Interviewer: The target is the DUF5133 domain-containing protein from Streptomyces.

Target sequence: MLPDPHTLRHHLAHFRDLRRRTLTAPHDPALRARYEDAGYTLCVLLGHRAVHRALTAAEQLVSAHRPGGPPQLAGPEAGT

Starting nanobody, numbered sequentially: QVQLVESGGGLVQAGGSLRLSCAASGITSSIRITAWYRQDPGKQRALVARIKSDGSIEYDDSVKGRFTISRDNAKNTVHLQMNSLKPEDTAVYYCNAYERGEFELYWGQGTQVTVSS

The predicted pose of the binder on its target:
Amino acid sequence: MLPDPHTLRHHLAHFRDLRRRTLTAPHDPALRARYEDAGYTLCVLLGHRAVHRALTAAEQLVSAHRPGGPPQLAGPEAGT
Amino acid sequence: QVQLVESGGGLVQAGGSLRLSCAASGITSSIRITAWYRQDPGKQRALVARIKSDGSIEYDDSVKGRFTISRDNAKNTVHLQMNSLKPEDTAVYYCNAYERGEFELYWGQGTQVTVSS
Repeated sequence: MLPDPHTLRHHLAHFRDLRRRTLTAPHDPALRARYEDAGYTLCVLLGHRAVHRALTAAEQLVSAHRPGGPPQLAGPEAGT
Repeated sequence: QVQLVESGGGLVQAGGSLRLSCAASGITSSIRITAWYRQDPGKQRALVARIKSDGSIEYDDSVKGRFTISRDNAKNTVHLQMNSLKPEDTAVYYCNAYERGEFELYWGQGTQVTVSS
């Protein structure tokens, strides 16, 4: 049921990147198609009908599998 | 609201052919029927064939050369031509669509394909 964490992080990052790019270049049909496919992939991967629910689930799963925020564990720097 | 209706499933002998069809009813202007999946008991749905947003086609390796997905944009229907059927193709087949803009997925109720040896 649950996807591999590396696969999940990859698709989440890919979706976020395409969403950002599409907002800044809304007239690019090739970019829009890639964005649609990335949203579709998240929905299927996480088993949700709507991309906003799939996105929320993906973010929660990624957060649950991180070592921690503050300095005890390896992870992204706090405060960035 | 949107409903997907599958047809064309049934019982067929090994080596035979079936053509599955999927159509959308209701308000369909933003709905894109895109894929066929199959489900075996106790497993997750697995992709069989998909027409991506750029028009490129993706097949599971096990069906390449035997199955062909196609779309009729005028009728907003999608078909799966299944040739050279094998007993291992036996499954419930689901069509899949998404709503453009909202990225909401829609699934059909499924159609049984049974291939006897």

Designer: The structures and binding effects described here, however plausible, are computed rather than measured.

Interviewer: What does Y106W do in the binder's CDR3?

Designer: It comes out level in the prediction. Tyr106 only grazes the target's Arg49, while tryptophan rests against it. The added contact brings no clear benefit, so the starting design remains the reference.

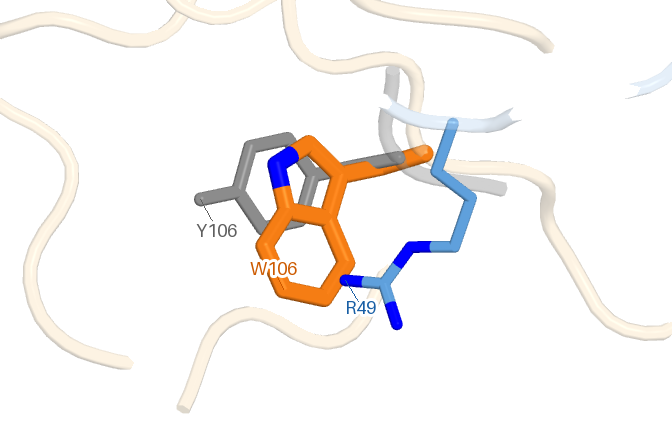
Y106W beside Arg49, with the old side chain gray, the new one orange and target residues blue. In every panel, a dashed line is a polar contact in that particular model; the text follows the consensus of the predictions, so the two can differ.

Interviewer: And T34S, in CDR1?

Designer: Predicted binding is about the same. Threonine packs against the target's Tyr40, and serine, a methyl group shorter, hardly reaches it. That contact appears dispensable, but the reference keeps threonine.

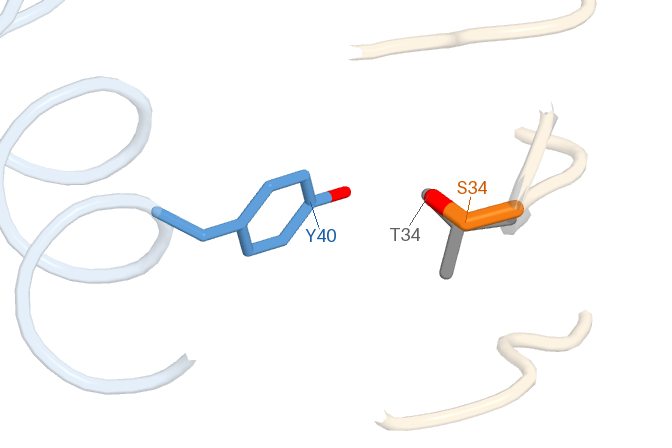
T34S beside the target's Tyr40.

Interviewer: What about F103L, in CDR3?

Designer: This is predicted to bind better and becomes the reference. Like phenylalanine, leucine packs against the target's Tyr35, Glu36 and Val51, and now its backbone also hydrogen-bonds with that of Val51. The smaller side chain may let the loop settle more comfortably.

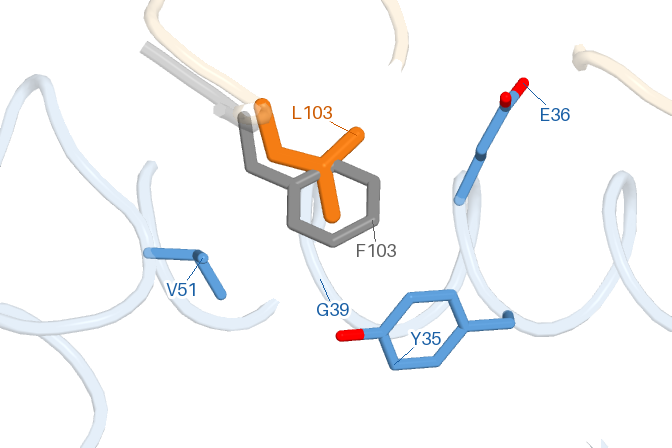
F103L with the target's Tyr35, Glu36, Gly39 and Val51.

Interviewer: How does S53N fare in CDR2?

Designer: The prediction is essentially unchanged, so serine stays. Asparagine retains the packing on the target's Ala33, the hydrogen bond to Glu36 and a backbone bond to Asp37. It loses serine's side-chain bond to Asp37 at no evident cost.

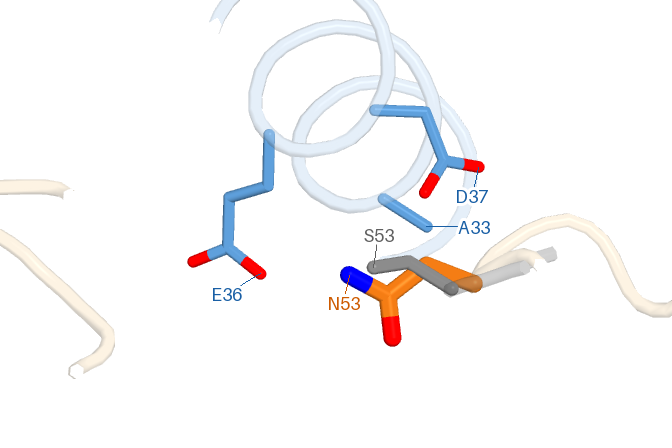
S53N with the target's Ala33, Glu36 and Asp37.

Interviewer: Also in CDR2, what happens with R50F?

Designer: It comes out far behind in the prediction. Arg50 forms a salt bridge with the target's Asp37 and lies against Tyr40. With phenylalanine, no reliable binding arrangement emerges. A rigid, uncharged ring probably cannot substitute for a flexible, positive side chain beside that acid.

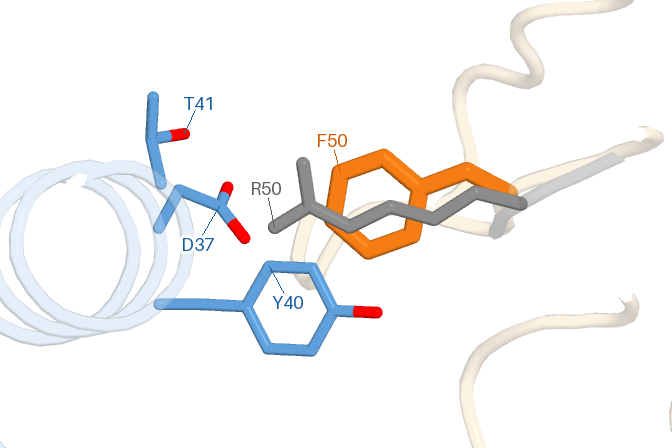
R50F laid onto the earlier pose, with the target's Asp37, Tyr40 and Thr41.

Interviewer: And N96A, at the base of CDR3?

Designer: It is predicted to bind much worse. Asn96 both hydrogen-bonds to the target's Tyr40 and packs against it, whereas alanine makes no lasting contact. The binder shifts, gaining contact between its Trp107 and the target's Arg49, but its Ser53 and Tyr98 lose their hydrogen bonds to Glu36. Asparagine seems to hold the binder in register.

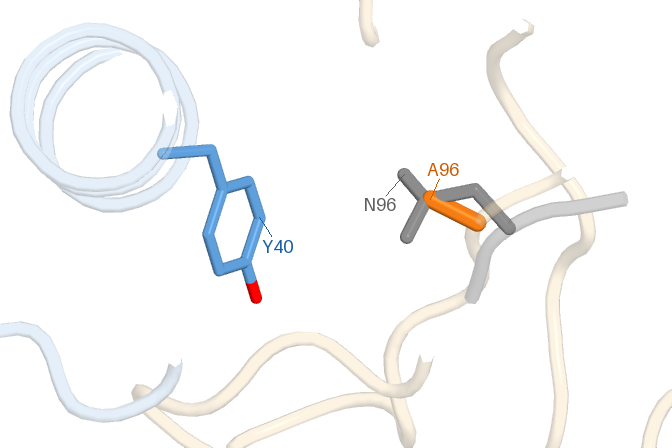
N96A beside the target's Tyr40.

Interviewer: The next step is Y98L, in CDR3.

Designer: That comes out ahead in the prediction and is the new reference. Leucine keeps tyrosine's packing on the target's Glu36 and Tyr40 while giving up the hydrogen bond to Glu36. Elsewhere, the binder's Arg100 gains a backbone bond to the target's Arg32, and Leu105 packs on Val44, though Ser53 and Leu105 each give up hydrogen bonding. Compact nonpolar packing may matter more here than the hydroxyl.

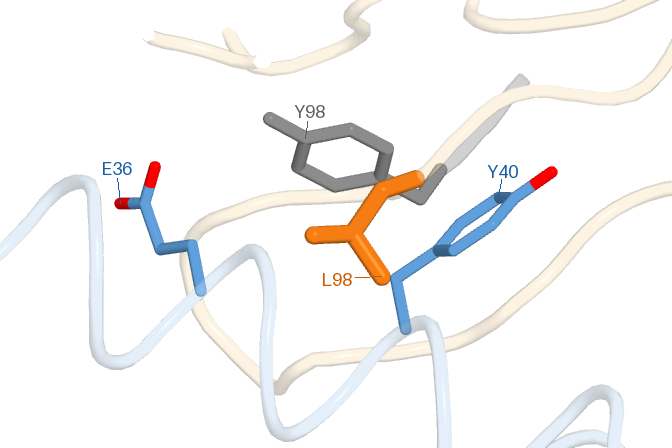
Y98L with the target's Glu36 and Tyr40.

Interviewer: What does A35W do in CDR1?

Designer: The variant is predicted to bind worse. The binder's Ala35 scarcely meets the target's Tyr40, while tryptophan presses on Tyr40 and Val44. The binder moves, its Thr34 leaves Tyr40, and its framework contacts with the target's N-terminus rearrange. The added bulk seems to displace the interface, so alanine stays.

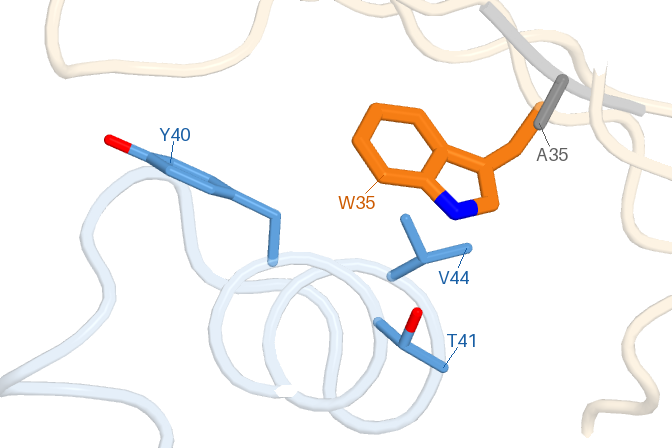
A35W with the target's Tyr40, Thr41 and Val44, the old binder laid onto the new pose.

Interviewer: How about L105D, in CDR3?

Designer: It falls far behind in the prediction. Leu105 sits against the target's Tyr40, Cys43 and Val44, its backbone hydrogen-bonded to that of Arg49. Aspartate leaves the complex without a dependable pose, probably because burying a charge on this largely nonpolar patch is costly.

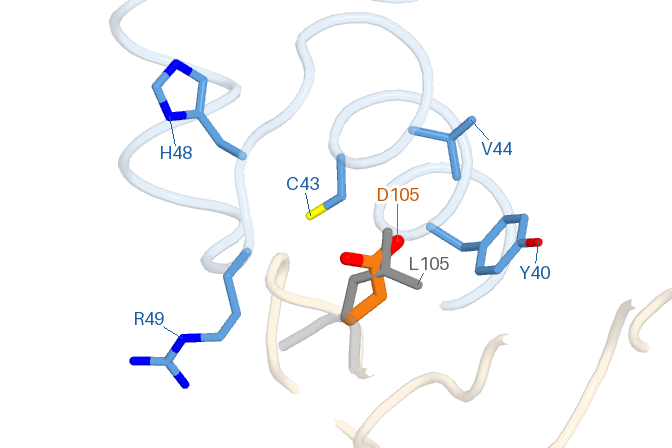
L105D laid onto the earlier pose, with the target's Tyr40, Cys43, Val44, His48 and Arg49.

Interviewer: Back at binder position 103, what about L103Y?

Designer: Predicted binding is much worse. Tyrosine keeps the packing and backbone bond with the target's Val51 and adds a hydrogen bond to its Arg32, but loses leucine's packing on Tyr35 and Glu36. The binder's Arg100 also loses its backbone bond to that arginine. The ring seems to fit this site poorly.

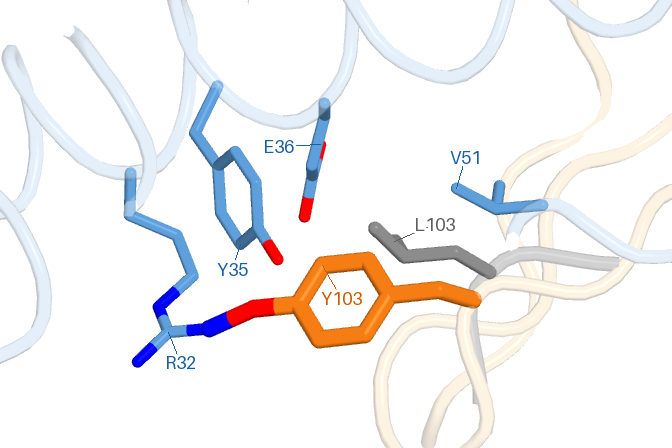
L103Y with the target's Arg32, Tyr35, Glu36 and Val51.

Interviewer: And R100S, in the same loop?

Designer: This one is predicted to bind better, and the reference takes it on. Arg100 has packing and a salt bridge with the target's Glu36, plus that backbone bond; serine simply hydrogen-bonds to Glu36. The binder's Ile33 gains packing on Glu36 and Asp37, while its Arg50 loses the salt bridge to Asp37 and the two chains' Arg32 residues draw close. These mixed changes don't clearly explain the gain, though a shorter side chain may let CDR1 approach.

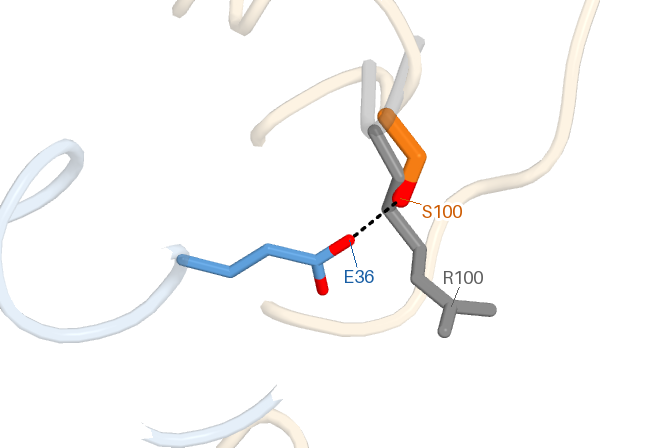
R100S beside the target's Glu36.

Interviewer: What does L103M do in CDR3?

Designer: It ties with the reference in the prediction, and leucine stays. Methionine reproduces the packing on the target's Tyr35, Glu36 and Val51 and the backbone bond with Val51, as might be expected of a flexible, nonpolar side chain of similar size.

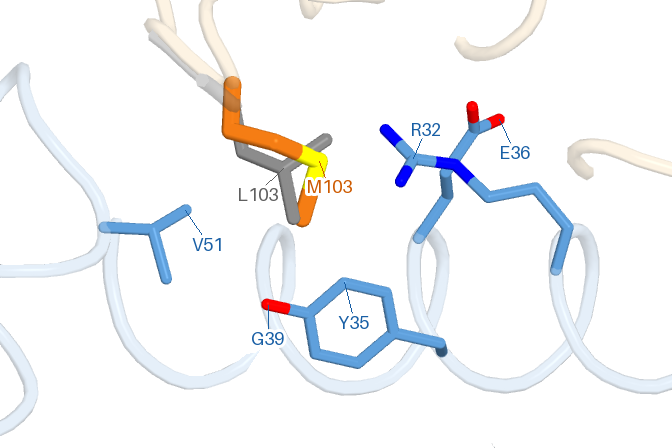
L103M with the target's Arg32, Tyr35, Glu36, Gly39 and Val51.

Interviewer: And L103F, restoring the original residue?

Designer: It comes out well behind in the prediction, a large loss. Phenylalanine keeps leucine's contacts, including the backbone bond with the target's Val51, so that bond alone cannot account for leucine's advantage. The binder's Ser100 loses its hydrogen bond to the target's Glu36, hinting that the ring disturbs the surrounding loop.

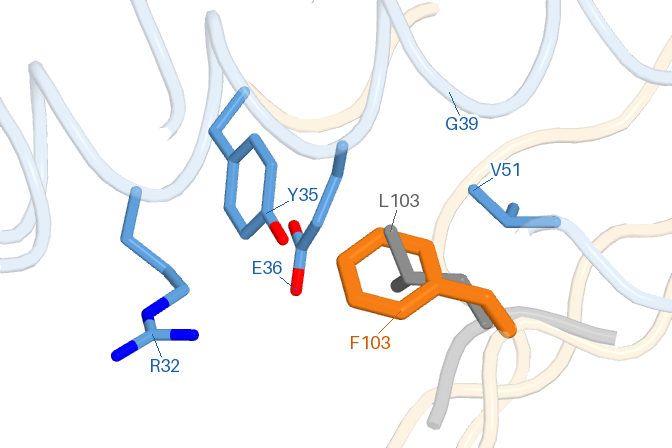
L103F with the target's Arg32, Tyr35, Glu36, Gly39 and Val51.

Interviewer: What happens with I33Y, in CDR1?

Designer: The design is predicted to bind far worse. The binder's Ile33 lies against the target's Glu36, Asp37 and Tyr40. Tyrosine keeps the latter two and hydrogen-bonds to Asp37, but loses Glu36. A compact side chain may suit this stretch of helix better, although that contact change seems modest for so large a drop.

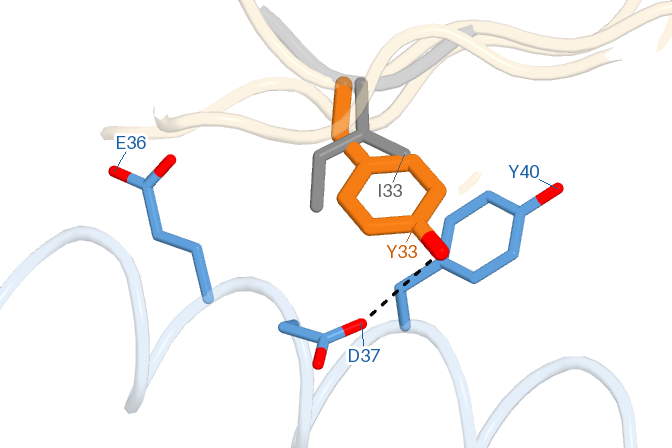
I33Y with the target's Glu36, Asp37 and Tyr40.

Interviewer: How does G101K fare in CDR3?

Designer: It makes little difference to the prediction, so glycine stays. Gly101 hydrogen-bonds through its backbone to the target's Arg32, which lysine only brushes, and the binder's Leu103 loses contact with Glu36. Neither loss appears decisive.

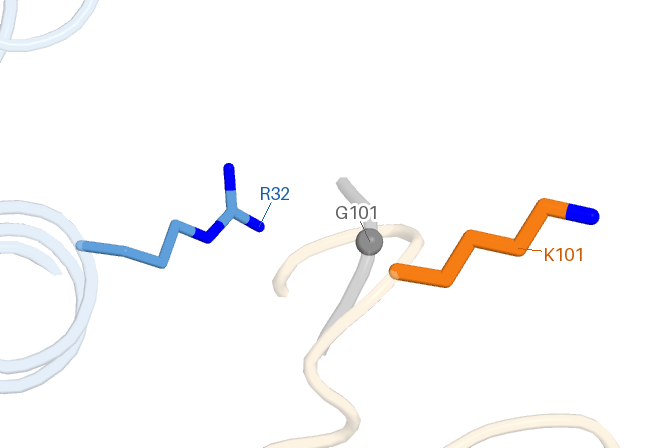
G101K beside the target's Arg32.

Interviewer: And L98K, in the same loop?

Designer: That lands far behind in the prediction. Leucine's packing on the target's Glu36 and Tyr40 gives way to a complex with no trustworthy pose. Despite the acids nearby, this position seems to need nonpolar surface more than a positive charge.

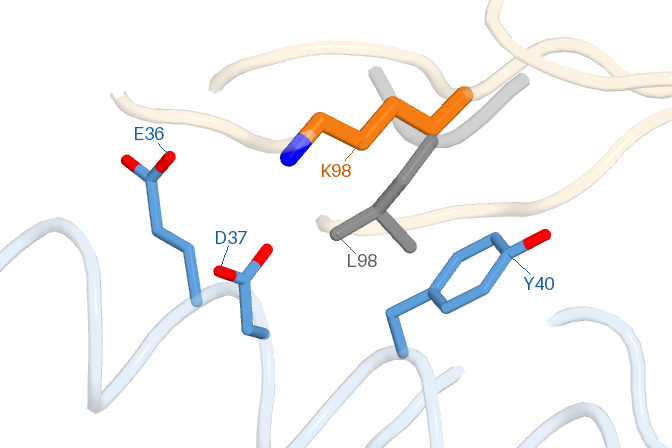
L98K with the target's Glu36, Asp37 and Tyr40.

Interviewer: What about L103I?

Designer: It is predicted to bind much worse. Isoleucine only skims the target's Arg49, Ala50 and Val51, losing leucine's packing and backbone bond. The binder's Leu98 also comes off Glu36, and Leu105 off Val44. Since the two residues are isomers, branching next to the backbone is the likely problem.

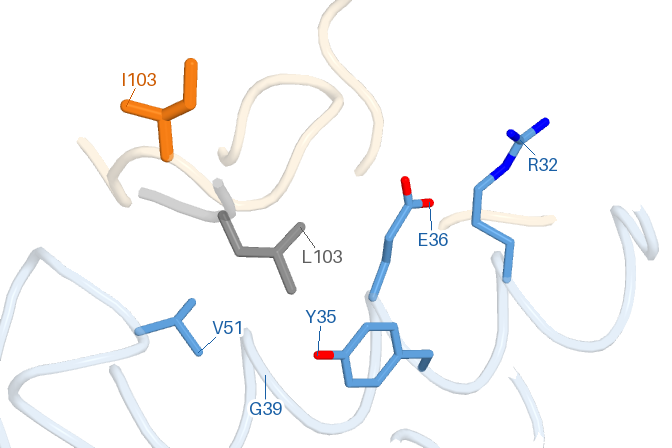
L103I with the target's Arg32, Tyr35, Glu36, Gly39 and Val51.

Interviewer: Returning to CDR1, what does A35L do?

Designer: The prediction puts it far behind. Alanine is only marginally in contact with the target's Tyr40, yet with leucine no convincing pose forms. Together with the tryptophan result, this suggests little room for a larger side chain.

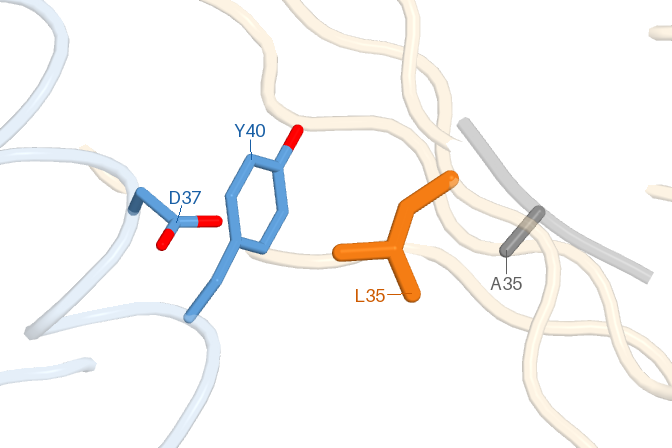
A35L with the target's Asp37 and Tyr40.

Interviewer: And N96Y, in CDR3?

Designer: Predicted binding is far worse. Tyrosine replaces asparagine's hydrogen bond and packing on the target's Tyr40 with no stable contact. The binder shifts, and its Ile33 loses Glu36, Asp37 and Tyr40. With both alanine and tyrosine behind, asparagine's size and polarity probably both matter.

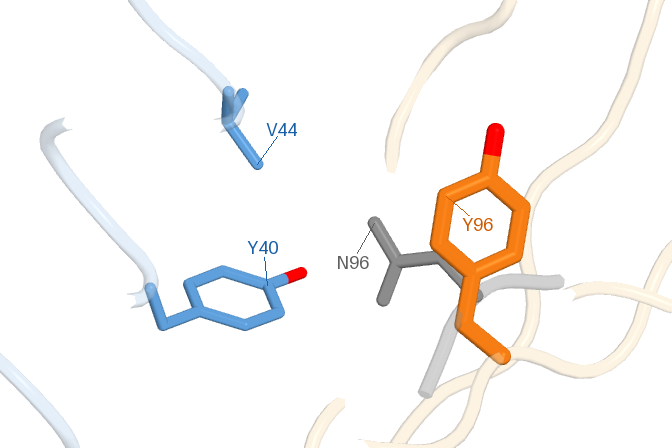
N96Y with the target's Tyr40 and Val44.

Interviewer: Which design is best overall?

Designer: The one carrying Y98L+R100S+F103L, all in CDR3. It is predicted to bind far better than the start, with a confidently modelled interface.

Final sequence: QVQLVESGGGLVQAGGSLRLSCAASGITSSIRITAWYRQDPGKQRALVARIKSDGSIEYDDSVKGRFTISRDNAKNTVHLQMNSLKPEDTAVYYCNALESGELELYWGQGTQVTVSS

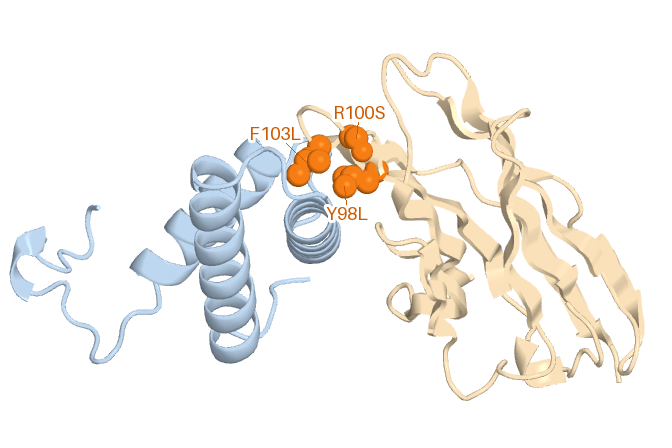
The final complex, with the target pale blue, the binder pale orange and the replaced side chains as orange spheres.

Interviewer: What does this target want from a binder?

Designer: The predictions favor close packing around its Glu36, Asp37 and Tyr40, with backbone hydrogen bonds to its Arg49 and Val51. On the binder, Asn96 and framework Tyr37 hydrogen-bond to Tyr40, while Ile33, Arg50 and Leu98 pack against it. Leu105 covers the target's Tyr40, Cys43 and Val44. Binder position 103 favors leucine or methionine, position 100 serine over arginine, and position 35 a small residue. Positions 34, 53, 101 and 106 tolerate the replacements tried.

The predictions argue against charge at binder positions 98 and 105, aromatic rings at 33, 50, 96 and 103, isoleucine at 103, bulk at 35, and trimming Asn96 to alanine.